# Designing a minibinder against phosphinothricin acetyltransferase

The target, bacterial phosphinothricin acetyltransferase: MPATLRPATQADLPAINAIYNHYVEHSTCTYQTVPSTAQERQDWFDAHGPEHPVIVAEEDGIVVGWGSLSRFHPRQAYCHSVEDSVYLHHEHQGRGVGSLILGELIALAKKIGHHTVLGGIDADQAGSIALHAKFGFVKVSHLKEVGHKHGRWLDVLWMQKML

The starting design, a 90-residue minibinder: EKISEQSEEEVKEAIEIIVKAVGGSEDDIEILAIILLKDPEEEDIAGYAENLAERYKMTEEQKELLEEFIRLIKEGKAEEAIKLVYENFR

The predicted pose of the binder on its target:
Amino acid sequence: MPATLRPATQADLPAINAIYNHYVEHSTCTYQTVPSTAQERQDWFDAHGPEHPVIVAEEDGIVVGWGSLSRFHPRQAYCHSVEDSVYLHHEHQGRGVGSLILGELIALAKKIGHHTVLGGIDADQAGSIALHAKFGFVKVSHLKEVGHKHGRWLDVLWMQKML
Amino acid sequence: EKISEQSEEEVKEAIEIIVKAVGGSEDDIEILAIILLKDPEEEDIAGYAENLAERYKMTEEQKELLEEFIRLIKEGKAEEAIKLVYENFR
Repeated sequence: MPATLRPATQADLPAINAIYNHYVEHSTCTYQTVPSTAQERQDWFDAHGPEHPVIVAEEDGIVVGWGSLSRFHPRQAYCHSVEDSVYLHHEHQGRGVGSLILGELIALAKKIGHHTVLGGIDADQAGSIALHAKFGFVKVSHLKEVGHKHGRWLDVLWMQKML
Repeated sequence: EKISEQSEEEVKEAIEIIVKAVGGSEDDIEILAIILLKDPEEEDIAGYAENLAERYKMTEEQKELLEEFIRLIKEGKAEEAIKLVYENFR
């Protein structure tokens, strides 16, 4: 599949937001329950500096996915730990794009000098769990019923890769 | 539907055998079961096997058997995969 990766720019935010908000409304891939506004997406993007990149996957001029590294926690002692996010346009799944994105996020984390990458993954999202496992993430916790969405309680698996 | 409910239990037992034989944890058993039983379309088994091989210092033979086990399950050949495990790890 001929998707290519590049850093996200200001012009990508509507596509990033549209992809993310689909999952906000239609899945448990994110525990956000209310779609983000354009301003909320702008604020989110502005919080990502050079140590917390945002990338997009583009195919035939269309953004088909995106990924990011975010602070794991705001307290300073966590500054070498990041959380990954990987989201694909819902019509472009199952084509290896997630692997391209996660692989690049790991490469960027190493280049920047981060120590570890974590993913908090809904326990029902077998594809995301498999994706992280094949990149060497290991399960480090299973949080029971920490989320509630669409009328049901949700478990989170935390998976971690040491760099 | 490639794996019946009865075959799923036999595959889970085989997963436990092979993972424990290479020194893997209960968490590795859970993750491999998810990969094989709940996401059968994931095709990059070499990456997963390589990461286990490095983490547990598996021999090349053990890695090859794990890769073949995963491949057989993904190809819908659960009975052959189970037989492979029992013949090589029991």

The site centers on a target helix carrying Ala126, Ile129, Ala130, Ala133 and Lys134, beside a strand carrying Lys139. From the binder's second helix, Ile31, Ile34 and Ile35 cover the nonpolar patch, while Asp27 and Glu30 form salt bridges with target Lys139. From its third helix, Asp44 and Tyr48 rest against target Lys134 and Ala133, and Asn51 hydrogen bonds to the backbone of that lysine.

Every complex here is a computer model, so all contacts and outcomes are predicted rather than measured. Each candidate makes substitutions in the best design so far and is compared with it.

## Isoleucine 31 to asparagine, aspartate 39 to glutamine

What follows from putting amides in the binder's second helix and the next loop?

Predicted binding is weaker, and the candidate finds no reliable placement. Ile31 had lain against target Ile129 and Lys139, while Asp39 only grazed target Ala126. Polar asparagine probably suits that greasy contact poorly, though the substitutions cannot be separated.

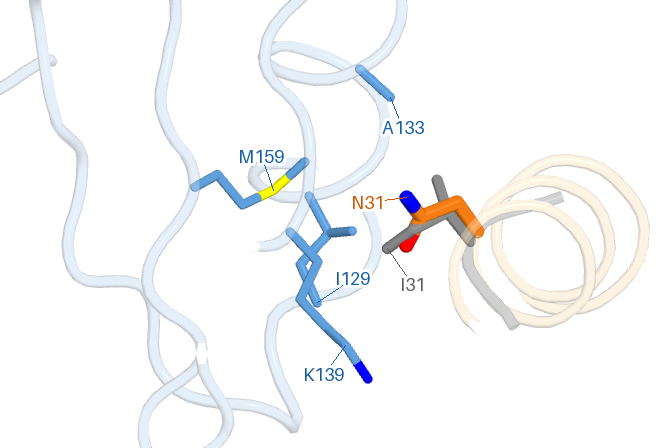
Isoleucine 31 to asparagine, overlaid on the earlier pose near target Ile129 and Lys139, with the old side chain gray, the new one orange and target residues blue. Each close-up shows one of several predicted models, with close polar atoms joined by dashes; the text counts only contacts that most of the models share.

## Isoleucine 35 to valine, glutamate 42 to tyrosine, aspartate 44 to phenylalanine

How does the binder fare with a smaller residue in its second helix and aromatics in its third?

This candidate has weaker predicted binding and no dependable pose. Ile35 had touched target Ala130 and Asp44 target Lys134; Glu42 had no steady partner. Shorter reach at 35 or lost charge near the lysine could each contribute.

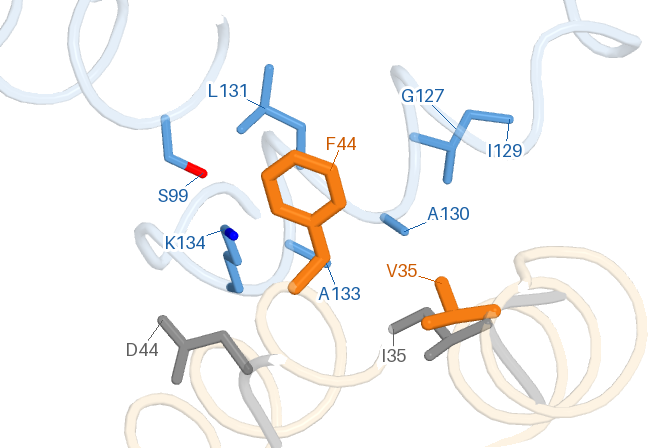
Aspartate 44 to phenylalanine and isoleucine 35 to valine, overlaid on the earlier pose near target Ala130 and Lys134.

## Glutamine 6 to lysine

What does a positive charge in the first helix do?

Predicted binding is stronger, and this becomes the best design so far. Neither side chain holds a steady contact with the target, so the contacts leave the gain unexplained.

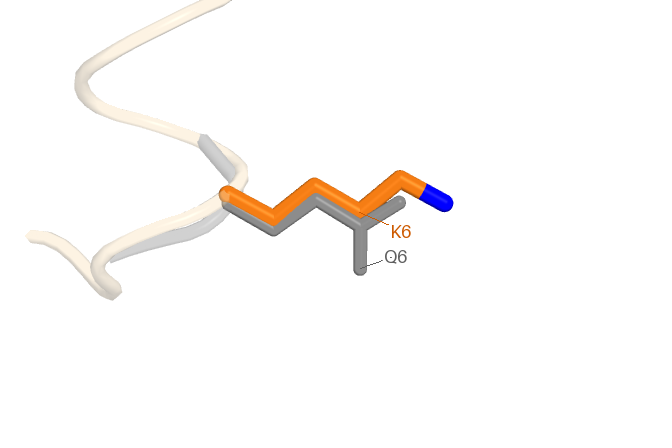
Glutamine 6 to lysine, with the old binder overlaid on the new pose and no target residue close enough to draw.

## Tyrosine 48 to arginine

What happens when a ring in the third helix becomes a flexible, charged chain?

The prediction is for much weaker binding, with no trustworthy pose. Tyr48 had lain against target Ala133. A broad ring can plausibly cover that methyl group better than arginine, whose charge may also be unwelcome near target Lys134.

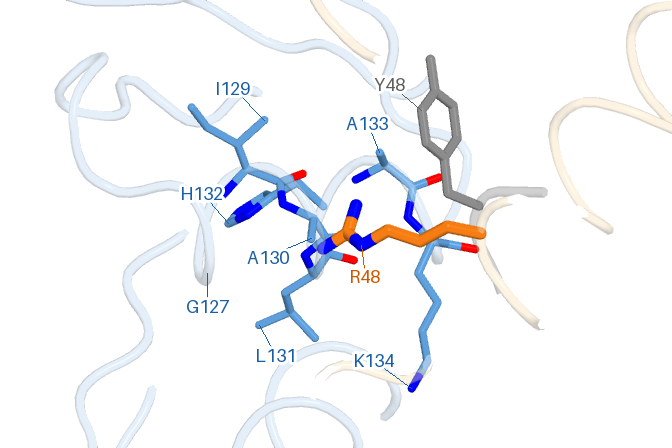
Tyrosine 48 to arginine, overlaid on the earlier pose near target Ala133 and Lys134.

## Lysine 38 to glycine, methionine 58 to leucine

What comes of these two substitutions in the binder's loops?

Binding is predicted to be stronger, and both are carried forward. Lys38's salt bridge with target Asp124 disappears, Gly38 just brushes target Ala126, and position 58 has no steady contact either way. Binder Pro40 now settles on target Ala126 and Ala130, and binder Glu41 on target Gly94. Meanwhile binder Ile35 leaves target Ile129, and binder Glu42 leaves target Ala130. Glycine may let the loop fit more closely, but it is not tested alone.

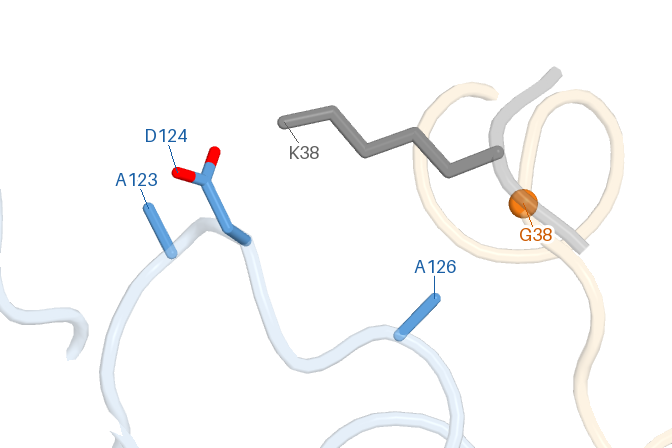
Lysine 38 to glycine, near target Ala123, Asp124 and Ala126.

## Proline 40 to lysine, glutamate 43 to lysine

How do lysines in the loop and early third helix affect the design?

Predicted binding becomes much weaker. Pro40's contacts with target Ala126 and Ala130 vanish, as does Glu43's light touch on target Lys134, and neither new lysine finds a steady partner. Binder Asp44 also loses target Ala130 and Leu131, although binder Asp39 gains target Gly127. Losing the compact proline ring and adding positive charge near a target lysine are both plausible causes.

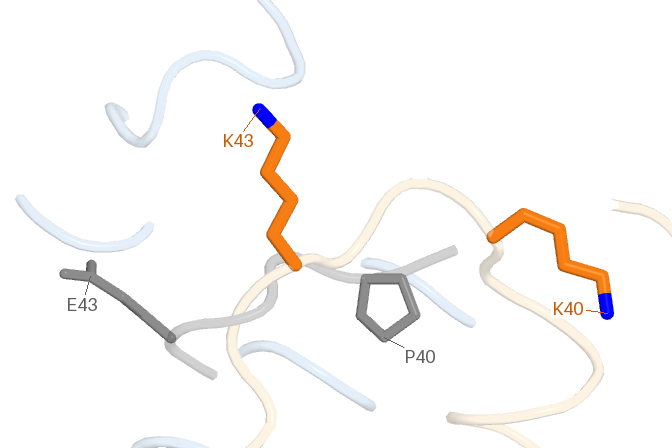
Proline 40 to lysine and glutamate 43 to lysine, with the old binder overlaid on the new pose and no target residue close enough to draw.

## Aspartate 44 to glutamine

What if this third-helix acid becomes a longer, neutral amide?

Much weaker binding is predicted. Asp44 had fitted against target Ala130, Leu131 and Lys134, forming a salt bridge with the lysine. Gln44 keeps Ala130 and hydrogen bonds to the backbone of target Gly127, but loses the rest. Binder Asn51 gains a backbone hydrogen bond with target Lys134, while binder Pro40 slips off target Ala126. The new hydrogen bonds apparently cannot replace a short, well-seated acid.

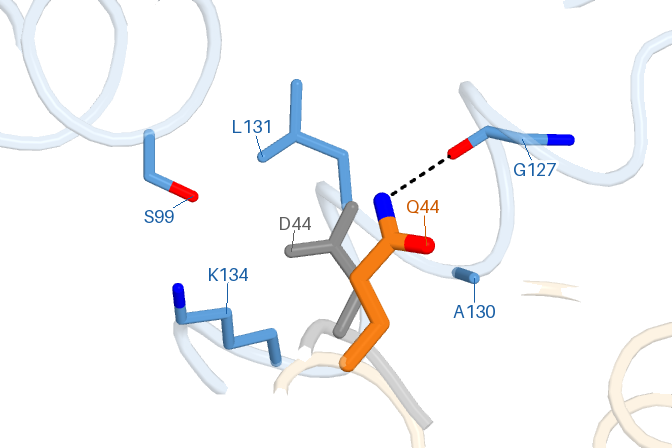
Aspartate 44 to glutamine, near target Gly127, Ala130, Leu131 and Lys134.

## Isoleucine 35 to phenylalanine, proline 40 to alanine, arginine 55 to valine

How does the binder respond to new side chains across the second helix, loop and third helix?

Predicted binding is far weaker, and the model cannot place the candidate reliably. Ile35 and Pro40 had shared target Ala130, with Pro40 also on target Ala126; Arg55 only skimmed target Val138. Phenylalanine may crowd this patch while alanine underfills it, though no single cause is isolated.

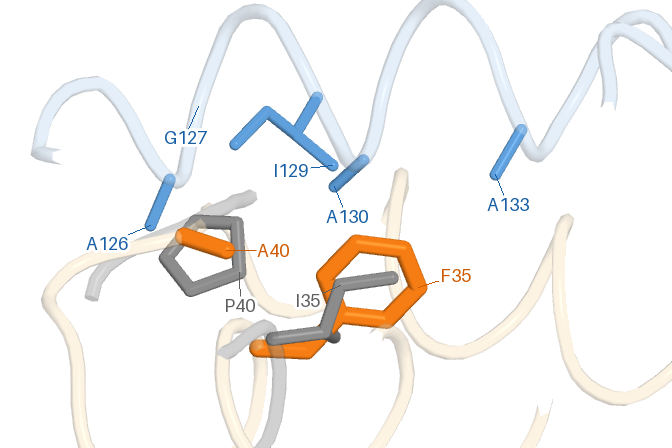
Isoleucine 35 to phenylalanine and proline 40 to alanine, near target Ala126, Ile129 and Ala130.

## Isoleucine 34 to serine, tyrosine 48 to leucine, asparagine 51 to glutamine

What results from altering the second and third helices together?

The candidate shows much weaker predicted binding and an uncertain pose. Ile34 had covered target Ala126 and Ile129, Tyr48 had covered target Ala133, and Asn51 had lightly touched target Ala133, Lys134 and Gly136. Serine and leucine both offer less surface than the residues they replace, which may loosen the grip of both helices.

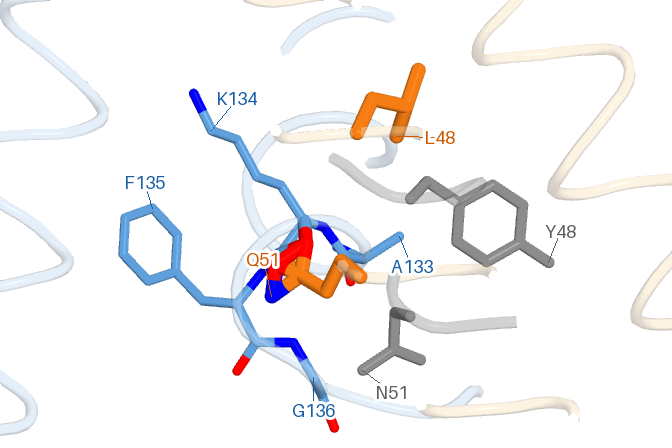
Asparagine 51 to glutamine and tyrosine 48 to leucine, near target Ala133, Lys134 and Gly136.

## Glutamate 13 to lysine, aspartate 28 to glutamate

What about a charge reversal in the first helix and a longer acid in the second?

Predicted binding is stronger, so both substitutions stay. Neither position steadily touches the target before or after, but binder Ile35 regains target Ile129. Lysine and glutamate generally suit helices well, so an indirect effect on the fold is possible.

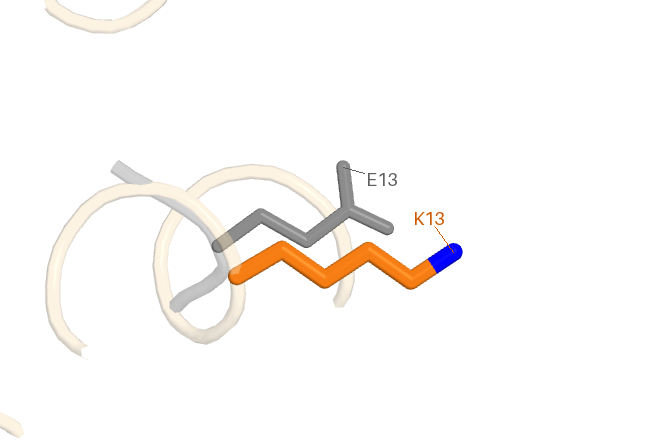
Glutamate 13 to lysine, with no target residue close enough to draw.

## Aspartate 27 to glutamate, aspartate 44 to asparagine

What happens when one acid grows longer and another turns neutral?

Binding comes out much weaker in the prediction. Glu27 still touches target Lys139 but lacks Asp27's salt bridge. Asn44 preserves the contacts with target Ala130, Leu131 and Lys134, yet its salt bridge to Lys134 becomes a hydrogen bond. With the packing retained, charge pairing seems to matter, although the two losses cannot be weighed separately.

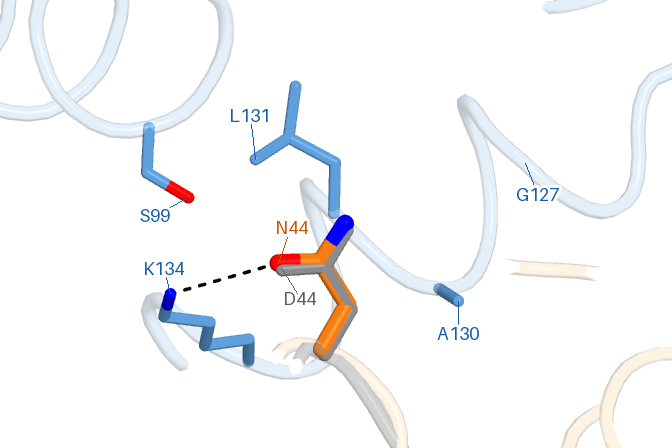
Aspartate 44 to asparagine, near target Ala130, Leu131 and Lys134.

## Glutamate 8 to lysine, valine 22 to isoleucine, leucine 84 to phenylalanine

How do these substitutions in the first and fifth helices fare?

They yield stronger predicted binding and join the best design so far. None of these positions has a steady target contact in either design. Larger nonpolar residues might fill out the binder's fold, but the contacts offer no explanation.

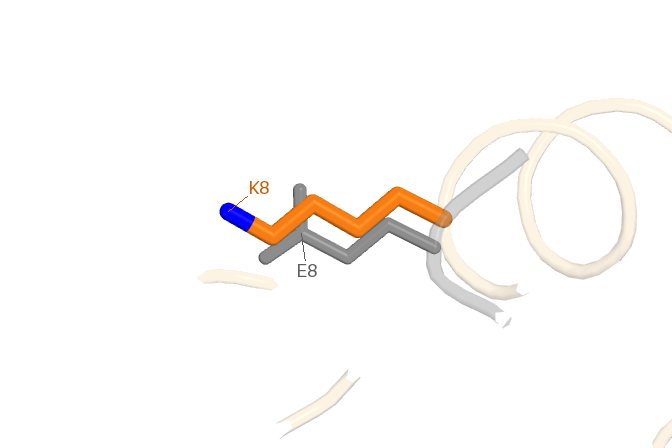
Glutamate 8 to lysine, with no target residue close enough to draw.

## Aspartate 39 to tryptophan

What does a large aromatic side chain do in the loop after the second helix?

It makes predicted binding far weaker. Asp39 only grazed target Ala126, and Trp39 makes no lasting contact. Binder Glu30 loses target His142, and binder Asp44 loses target Leu131. The substitution may disturb the loop and shift the helices on either side.

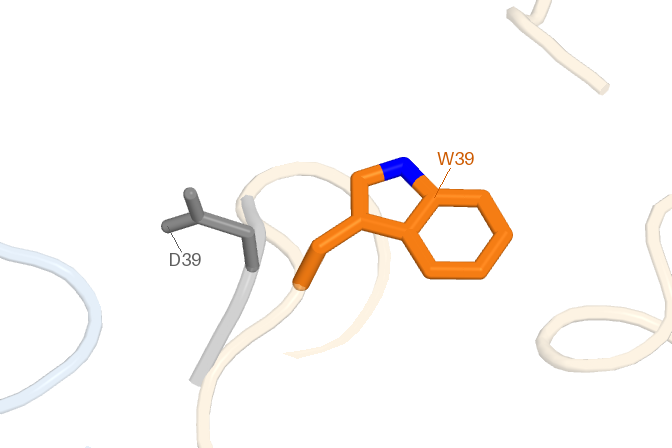
Aspartate 39 to tryptophan, with no target residue close enough to draw.

## Tyrosine 48 to isoleucine, arginine 55 to phenylalanine

What comes of two nonpolar replacements in the third helix?

Predicted binding is much weaker. Ile48 touches target Ala130 and Lys134 as well as Tyr48's partner Ala133, while Phe55 loses Arg55's faint contact with target Val138. Binder Asn51 gains backbone hydrogen bonds with target Ala133 and Lys134. However, binder Pro40 leaves target Ala126 and Ala130, and binder Asp44 leaves target Leu131. The third helix may be settling differently at the loop's expense.

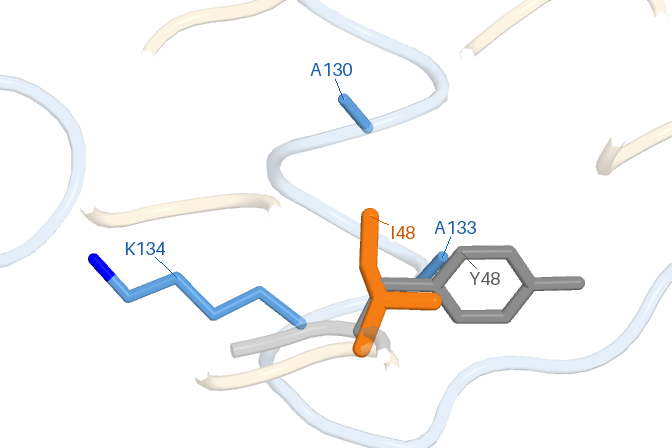
Tyrosine 48 to isoleucine, near target Ala130, Ala133 and Lys134.

## Isoleucine 73 to alanine

What is the effect of trimming a side chain in the fourth helix?

Weaker binding is predicted. Position 73 has no steady target contact in either form, yet binder Ile35 loses target Ile129. Ile73 may help support the fold behind the binding face.

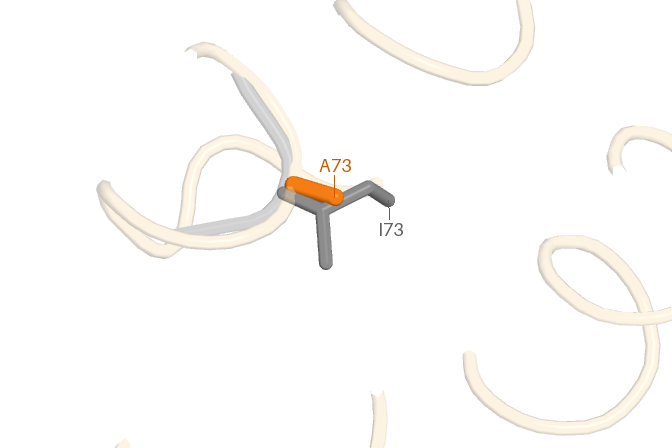
Isoleucine 73 to alanine, with no target residue close enough to draw.

## Alanine 21 to glycine, isoleucine 73 to alanine

What if that trimming is paired with a glycine in the first helix?

Predicted binding is again weaker than for the best design so far. Neither position steadily meets the target, and binder Ile35 again loses target Ile129. Glycine tends to loosen helices, but Ala73 alone gives a similar result, so Gly21's role is unclear.

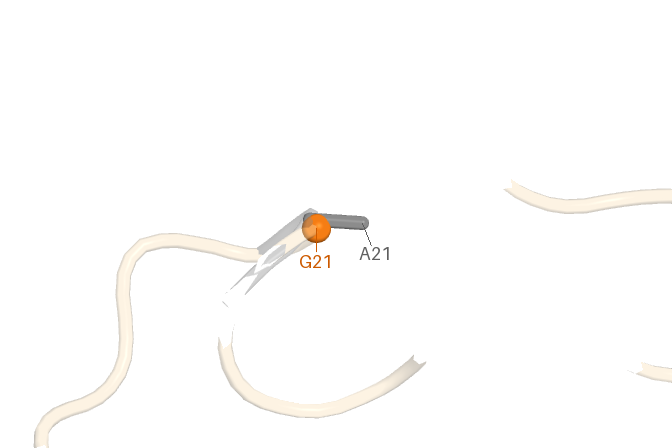
Alanine 21 to glycine, with no target residue close enough to draw.

## Aspartate 27 to glutamate, isoleucine 31 to leucine, arginine 55 to alanine

How do two conservative second-helix substitutions fare alongside a shortened third-helix residue?

The candidate has far weaker predicted binding. Glu27 keeps the salt bridge with target Lys139 this time. Ile31 had touched target Ile129, Lys139 and Met159, whereas Leu31 retains only Met159. Ala55 loses the slight contact with target Val138, and binder Asn51 gains backbone hydrogen bonds with target Ala133 and Lys134. Isoleucine's branching may fit better than leucine's, though this is not isolated.

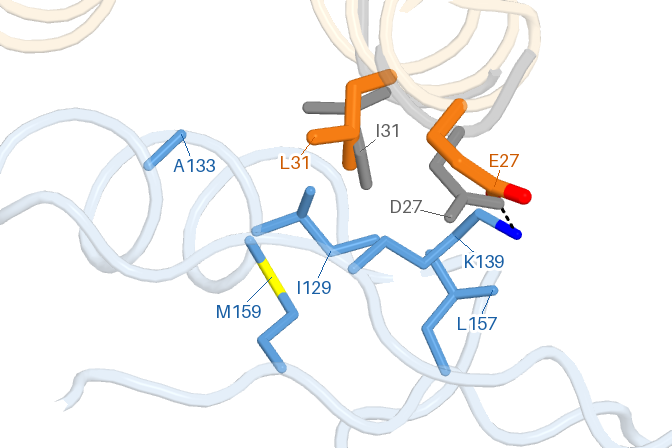
Isoleucine 31 to leucine and aspartate 27 to glutamate, near target Ile129, Lys139 and Met159.

## The resulting design

Which design is best overall?

It is the one carrying Lys6, Lys8, Lys13, Ile22, Glu28, Gly38, Leu58 and Phe84. Its predicted binding is far stronger than the starting design's, and its interface is modeled with confidence.

Its sequence: EKISEKSKEEVKKAIEIIVKAIGGSEDEIEILAIILLGDPEEEDIAGYAENLAERYKLTEEQKELLEEFIRLIKEGKAEEAIKFVYENFR

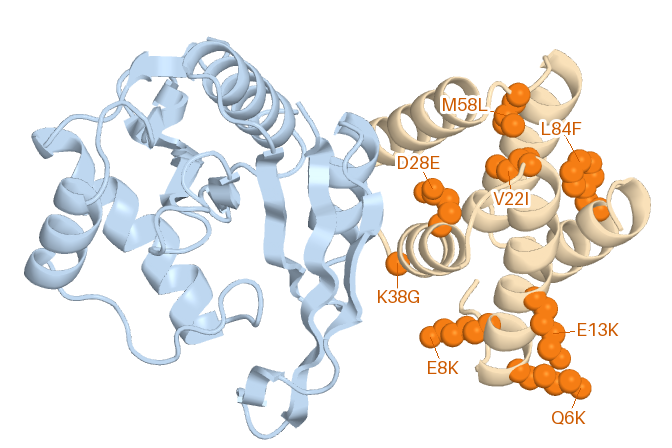
The whole final complex, with the target pale blue, the binder pale orange and side chains that differ from the start as orange spheres.

## What this target wants from a binder

The predictions favor close nonpolar cover over the target's helix. Binder Ile31 spans target Ile129, Lys139 and Met159, while binder Ile34, Ile35 and Pro40 cover target Ala126, Ile129 and Ala130. Tyrosine at binder position 48 rests on target Ala133, and every candidate replacing it fares worse.

Around that patch, they favor acids facing the target's lysines. Binder Asp27 and Glu30 pair with target Lys139, and Glu30 also hydrogen bonds to target His142. Binder Glu43 and Asp44 pair with target Lys134, with position 44 appearing to need a short, charged side chain.

The clearest substitutions to avoid, each tested alone, are glutamine at 44, arginine at 48, tryptophan at 39 and alanine at 73. Extra hydrogen bonds to the target's backbone do not make up for lost packing or salt bridges in these models. The predicted gains come from candidates that keep the central side chains and alter the loops or positions away from the interface.